# Side-chain chemistry of a minibinder against an SCP2 domain-containing protein

A surface built largely from alanine, leucine, isoleucine and proline offers few side chains that can form hydrogen bonds. A binder must recognize it by shape, while accommodating exposed backbone groups and scattered polar residues. This is the problem posed by a mostly helical site on the target, an SCP2 domain-containing protein from unclassified Chloroflexota. All structures and binding effects described here are computed predictions, and none has been measured.

Target sequence: MPYFRDTAHFYETVGALMDRAKNDPHVGPKIAKSGLIIQFQYHKPEAVTTINAKDKPSQPGTFLDIIHGPTALKPDIEMSMEADTANLFWNKKINLAAAIAKGQIKIKGSLPKVLALLPAIEPLYTQYRALLKEKGYEDLIVK

Starting minibinder: MSKRERRRRLRREIRRALRELREELAEDFDDEEVADILREAREAVDRMADDVEDLEDALRLIRRLRRQLREARRRR

The binder has 76 residues, so all residues numbered 93 and above belong to the target. In the starting model, binder helices 2 and 3 lie across the site. Binder F29, I37, L65 and L69 gather around target P112, while A44, M48 and L61 cover the stretch from target A97 to K102. Each step introduces one or two mutations into the parent, the best design so far, and is judged against it.

## Step 1: E43S and Q68L

Predicted binding to the target under E43S and Q68L is impaired. S43 forms a hydrogen bond to target N95, which the glutamate only grazes, and binder E40 gains contact with L115. Leucine, however, cannot reproduce the hydrogen bonds from Q68 to the backbone of target G109 and L111, and it only brushes P112. That loss plausibly outweighs the gains, although the mutations are not separated.

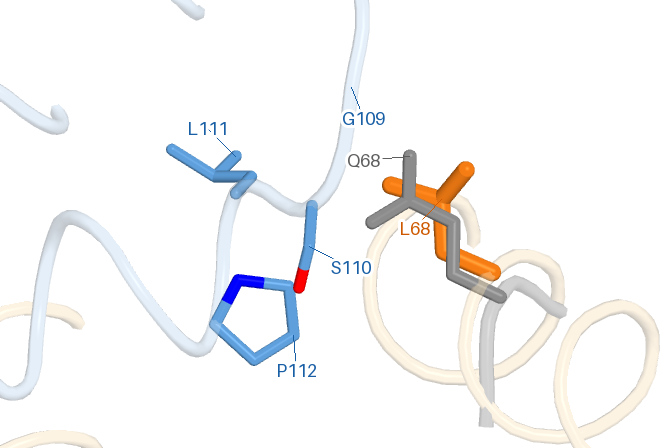
Q68L beside target G109, S110, L111 and P112, with the old side chain gray, the new one orange and target residues blue. Each close-up shows one of several predicted models, with close polar atoms joined by dashes; a bond that most other predictions lack is treated as absent in the text.

## Step 2: F29M

As far as binding the target goes, F29M is predicted to be strongly detrimental. From a binder loop, F29 rests against target P112 and K113. Methionine finds no lasting contact, and the distant salt bridge between binder D54 and target K102 also disappears. A flat, rigid ring probably suits the proline surface better than a flexible chain.

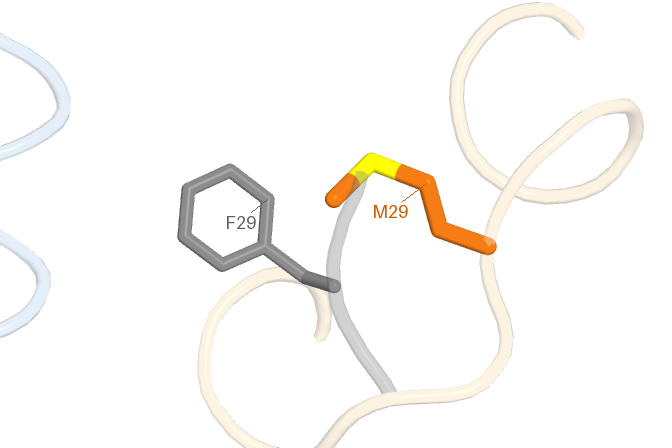
F29M, with the old binder laid onto the new pose and no target residue near enough to draw.

## Step 3: I37Q

The binder carrying I37Q is predicted to underperform the parent by a wide margin. I37, on helix 2, fits against target P112, L115 and A116, whereas the variant cannot be placed reliably on the target. The likely cost is burying an amide among nonpolar side chains.

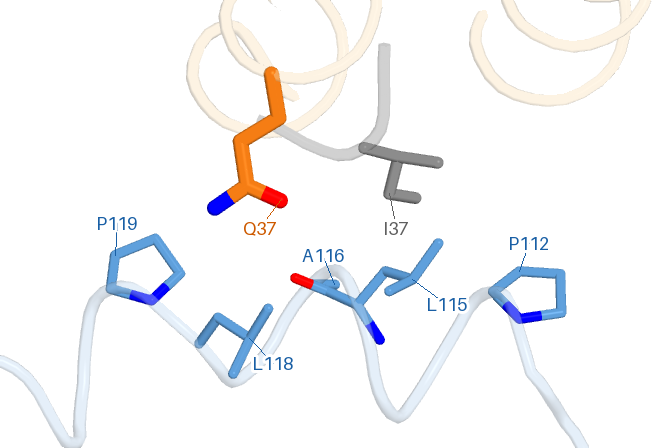
I37Q laid onto the parent's pose, near target P112, L115 and A116.

## Step 4: E33D and L69R

Under E33D and L69R, modelled binding is impaired. The shorter D33 still meets target A116, and binder E40 picks up L115, but R69 keeps little of the leucine's contact with P112. Trading nonpolar packing for a charge is the more evident explanation, though E33D may contribute.

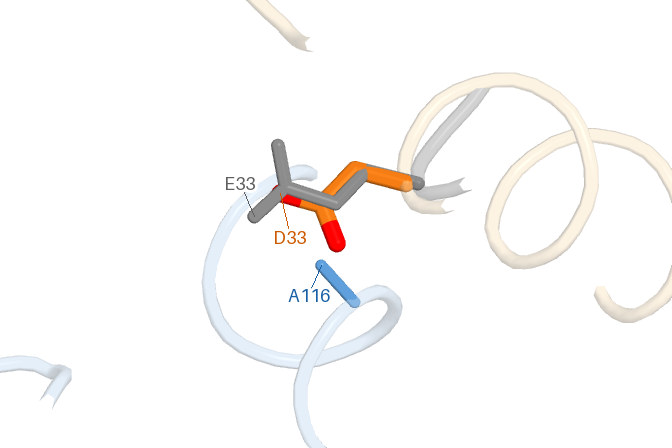
E33D beside target A116.

## Step 5: L61R

For predicted binding, L61R is severely detrimental. L61 extends from helix 3 onto target A97 and A101, and with arginine there the model settles on no dependable arrangement. The methyl groups of these alanines presumably offer nothing to compensate a buried charge.

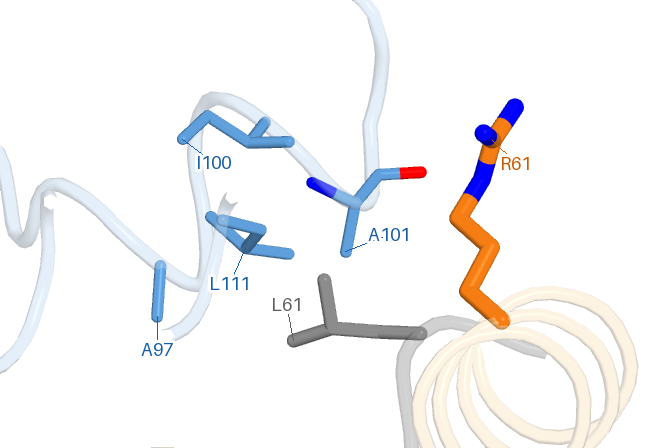
L61R laid onto the parent's pose, near target A97, I100, A101 and L111.

## Step 6: F29M and Q68N

With F29M and Q68N, the binder falls far short of the parent in computed binding. M29 touches target P112 but gives up K113. N68, a methylene shorter than glutamine, retains P112 and the hydrogen bond to the L111 backbone but loses the one to G109. Because F29M is very damaging alone, the cost of Q68N remains uncertain.

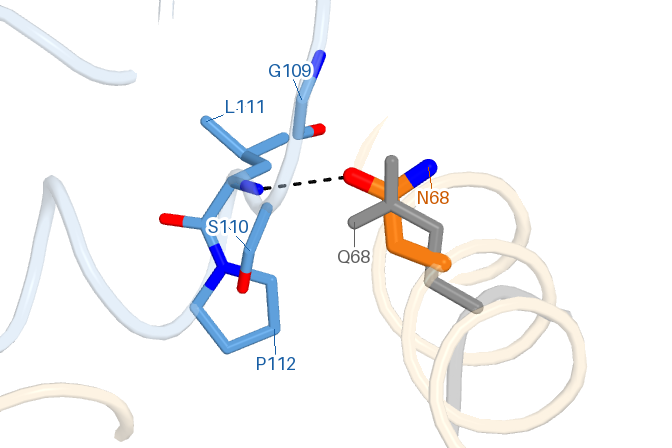
Q68N beside target G109, S110, L111 and P112.

## Step 7: L61A

Predicted binding under L61A is greatly impaired. Alanine removes most of the side chain that covers target A97 and A101, and no well-defined complex emerges. Together with L61R, this suggests that position 61 needs both nonpolar character and enough length to reach the target's short side chains.

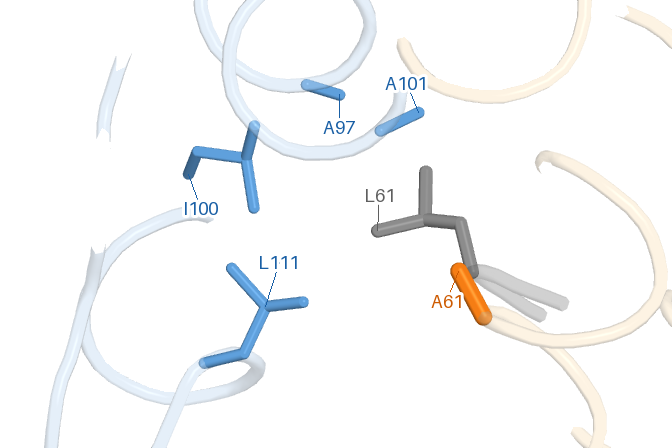
L61A laid onto the parent's pose, near target A97, I100, A101 and L111.

## Step 8: A44L

As far as modelled binding goes, A44L is strongly detrimental. Leucine contacts target A97 and A98 from helix 2, just as alanine does. Nearby, binder L61 gains target I100 while M48 loses A101. The fit appears to shift, but these modest changes do not explain so large a penalty.

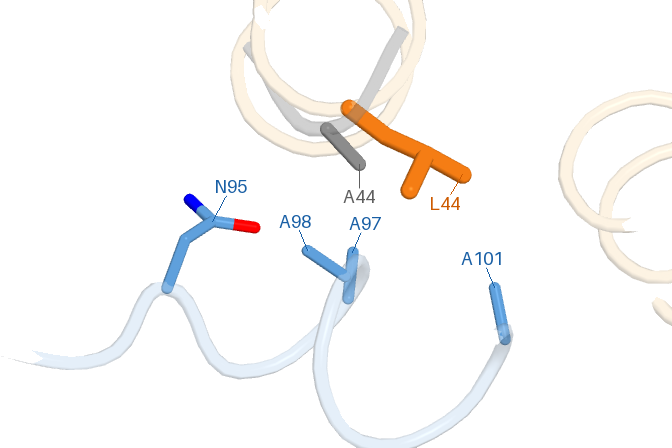
A44L facing target N95, A97, A98 and A101.

## Step 9: M48F and L65M

The binder carrying M48F and L65M outperforms the parent in predicted binding. Both positions keep their target partners: A98, A101 and K102 for F48, and L111, P112 and L115 for M65. Elsewhere, binder L25 reaches P112, and E40 forms hydrogen bonds to the backbone of L96 and A97. The new shapes may seat the helices more favorably, although this step cannot apportion the credit. The double mutant replaces the starting design as the parent.

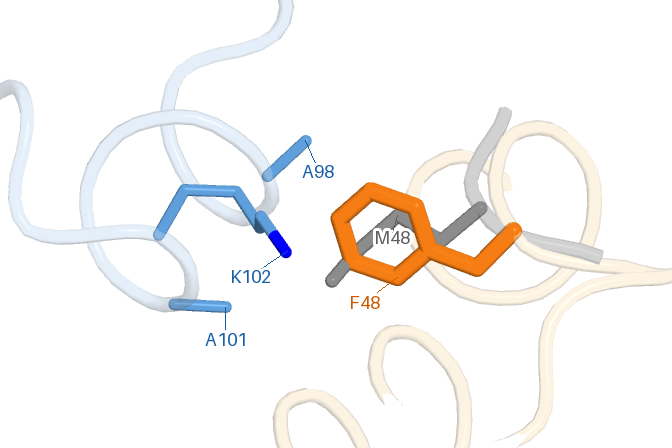
M48F against target A98, A101 and K102.

## Step 10: A58W and R64M

Computed binding under A58W and R64M, both on helix 3, is severely impaired. Where A58 merely skims target A101, tryptophan lies on A97 and A98, and binder F48 gains N95. M64 retains contact with target L111 but loses the arginine's hydrogen bond to the I107 backbone. Binder E40 also loses its bonds to the target backbone, and E33 leaves A116. Displacement by the bulky indole, loss of the arginine's bond, or both could be responsible.

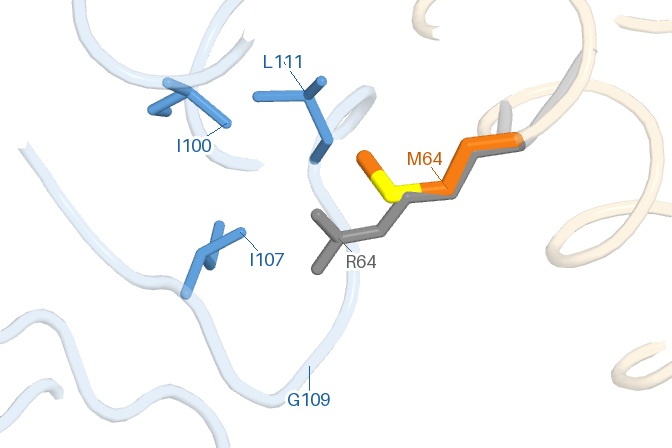
R64M near target I100, I107, G109 and L111.

## Step 11: A44I and D57E

For predicted binding, the combination of A44I and D57E is roughly neutral, and the parent is retained. I44 keeps target A97 but loses A98. On helix 3, E57 gives up the aspartate's salt bridge to K102 and most of its contact with A101. Binder E40 gains L115 but loses its hold on L96 and A97. The contacts do not explain why these losses are tolerated, but position 44 evidently can accept more than alanine in some settings.

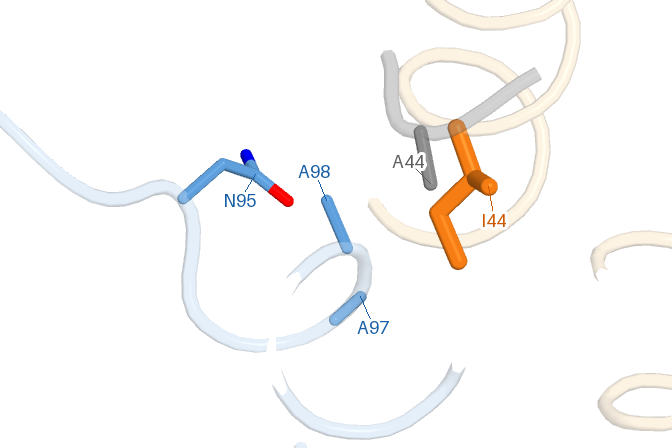
A44I facing target N95, A97 and A98.

## Step 12: M65L

The binder carrying the reversion M65L greatly underperforms the parent in modelled binding. Leucine meets the same target residues, L111, P112 and L115. Around it, however, binder L25 and I37 lose P112 and E33 loses A116, although Q68 gains P112. Since F48 remains, this step isolates M65 as important in this parent. Its unbranched, flexible chain may let its neighbors close around the proline.

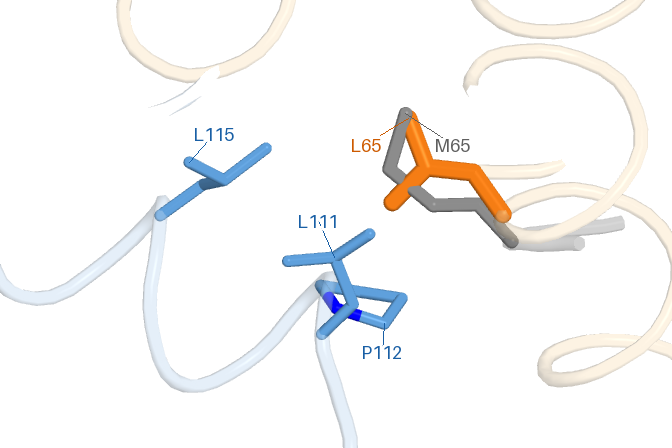
M65L against target L111, P112 and L115.

## Step 13: I37K and A41F

Under I37K and A41F, binding is expected to be greatly impaired. The parent's I37 covers target P112, L115 and A116, while A41, a helical turn away, scarcely reaches A97. The variant yields no trustworthy geometry. A charge in the nonpolar patch is a likely cause, and crowding by phenylalanine may add to it.

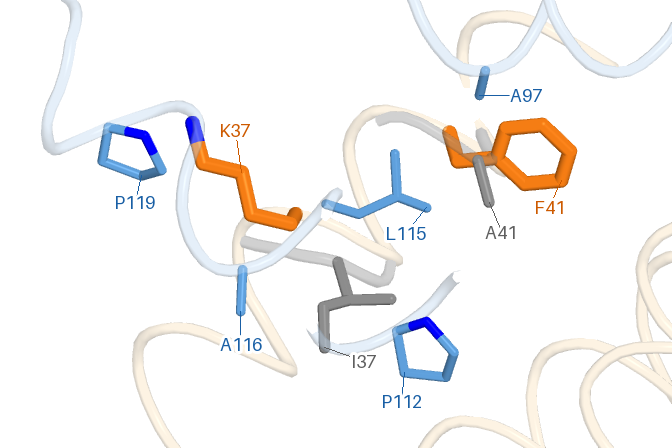
I37K and A41F laid onto the parent's pose, near target A97, P112, L115 and A116.

## Step 14: R47K

As far as predicted binding goes, R47K is about neutral, and it is not carried forward. R47 leans from helix 2 onto target N95, whereas lysine keeps the charge but makes only glancing contact. Close packing here seems to contribute little.

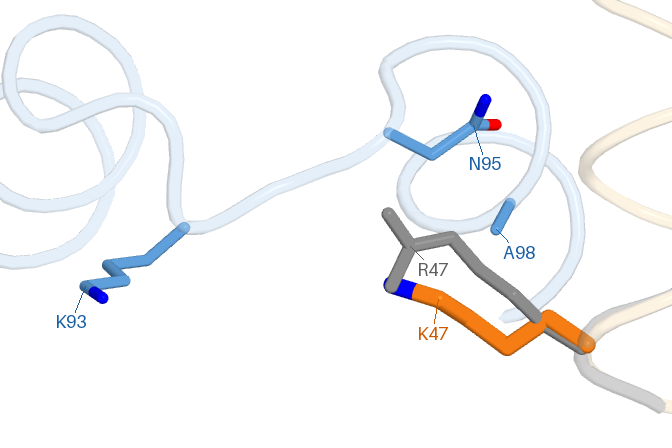
R47K near target K93, N95 and A98.

## Step 15: I37W

With I37W, the binder trails far behind the parent in computed binding. The isoleucine's fit against target P112, L115 and A116 gives way to an uncertain placement of the whole binder. Tryptophan is largely nonpolar but much bigger, so the substitutions at position 37 together suggest that size and shape matter alongside polarity.

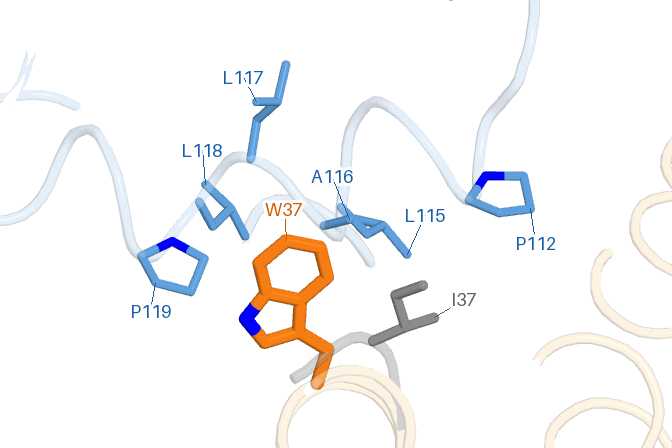
I37W laid onto the parent's pose, near target P112, L115, A116 and P119.

## Step 16: D36N

Predicted binding under D36N is essentially preserved, and the parent stays. Aspartate and asparagine at this helix 2 position both rest on target P119. They are similar in size and both polar, so the negative charge itself appears to matter little.

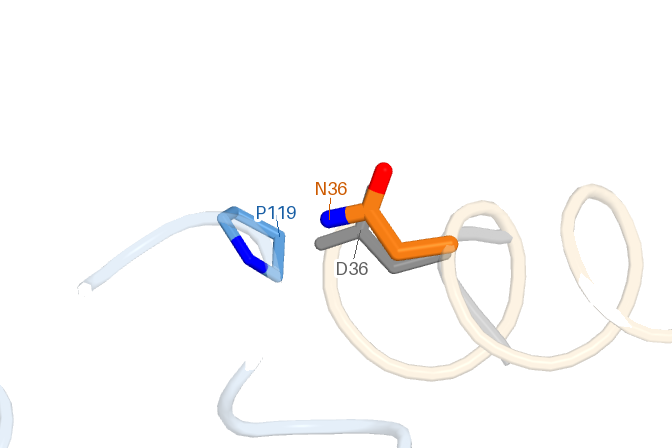
D36N beside target P119.

## Step 17: D36A

For modelled binding, D36A is beneficial. Alanine maintains the contact with target P119, which binder E32 now joins. E40 gains packing against N95 and L96 while losing its hydrogen bond to the A97 backbone, and L25 leaves P112. Since removing the charge with asparagine changes little, the benefit probably comes from placing a smaller, nonpolar group against the proline ring. This variant becomes the parent.

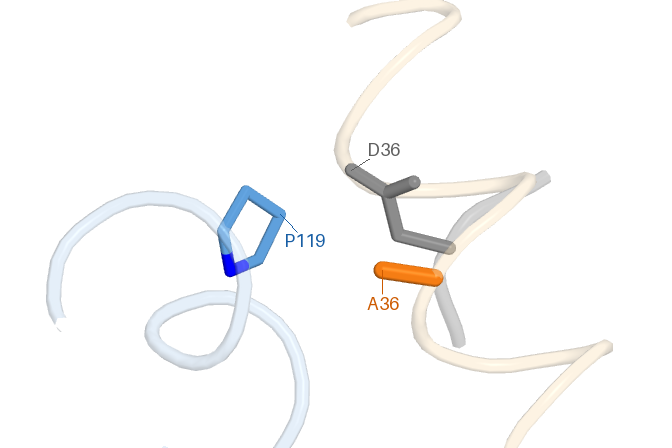
D36A beside target P119.

## Step 18: A58E

The binder carrying A58E approximately matches the parent in predicted binding and is not adopted. Alanine grazes target A101, and glutamate adds only faint contact with A97 and A98. Binder F48 exchanges its packing on A101 and K102 for contact with N95 and a backbone hydrogen bond to K102, while R47 loses N95. Position 58 may be peripheral enough for the carboxylate to remain solvated.

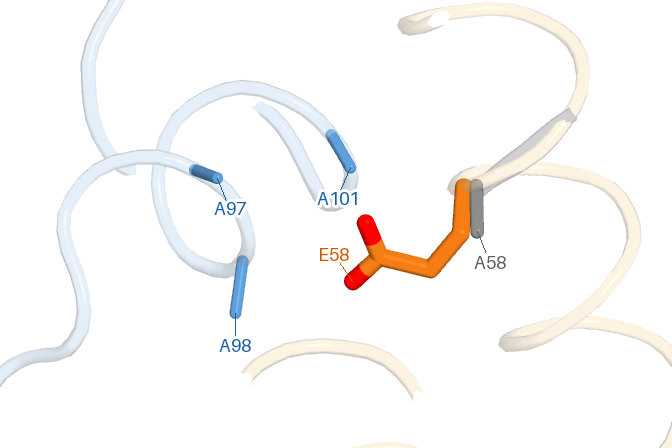
A58E near target A97, A98 and A101.

## The design carrying D36A, M48F and L65M

The best design overall comes from step 17. It is predicted to bind far better than the starting design, and its interface is modelled with confidence.

Final sequence: MSKRERRRRLRREIRRALRELREELAEDFDDEEVAAILREAREAVDRFADDVEDLEDALRLIRRMRRQLREARRRR

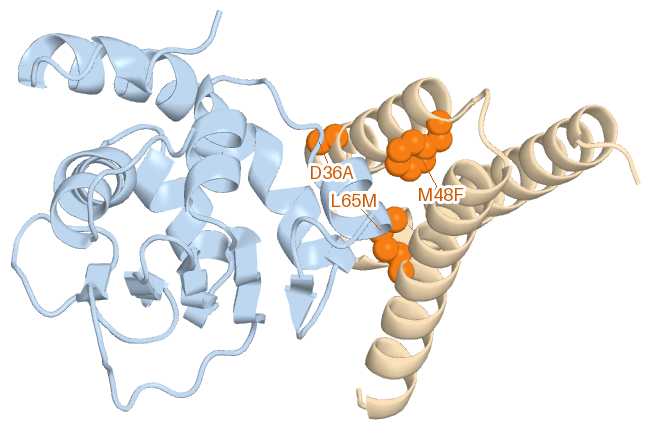
The final complex, with the target pale blue, the binder pale orange and the side chains changed by D36A, M48F and L65M as orange spheres.

## What this target wants from a binder

The predictions favor closely fitted nonpolar side chains on two target patches. Around P112, L115 and A116, they prefer an aromatic ring at binder position 29, isoleucine at 37 and methionine at 65, with a small alanine at 36 against neighboring P119. Over target A97 to A101, they favor the reach of leucine at 61, accompanied by A44 and F48, although no independent benefit of F48 is established.

Polar contacts border this core. Binder E40 forms hydrogen bonds to target N95 and the L96 backbone, R64 to the I107 backbone, and Q68 to the backbone of G109 and L111. The predictions support retaining R64, Q68 and nonpolar L69, with the caveat that each is changed only in double mutants. Binder D54 and D57 pair with target K102, though the D57 bridge appears dispensable in one variant. Lysine at 47 and glutamate at 58 are tolerated.

The changes to avoid, according to the models, are polar or charged residues at 37 and 61, tryptophan at 37, alanine at 61, methionine at 29 and leucine at 44. Hydrophobicity alone is a poor guide at this site, where exchanging one nonpolar side chain for another can change predicted binding greatly even when it touches the same target residues.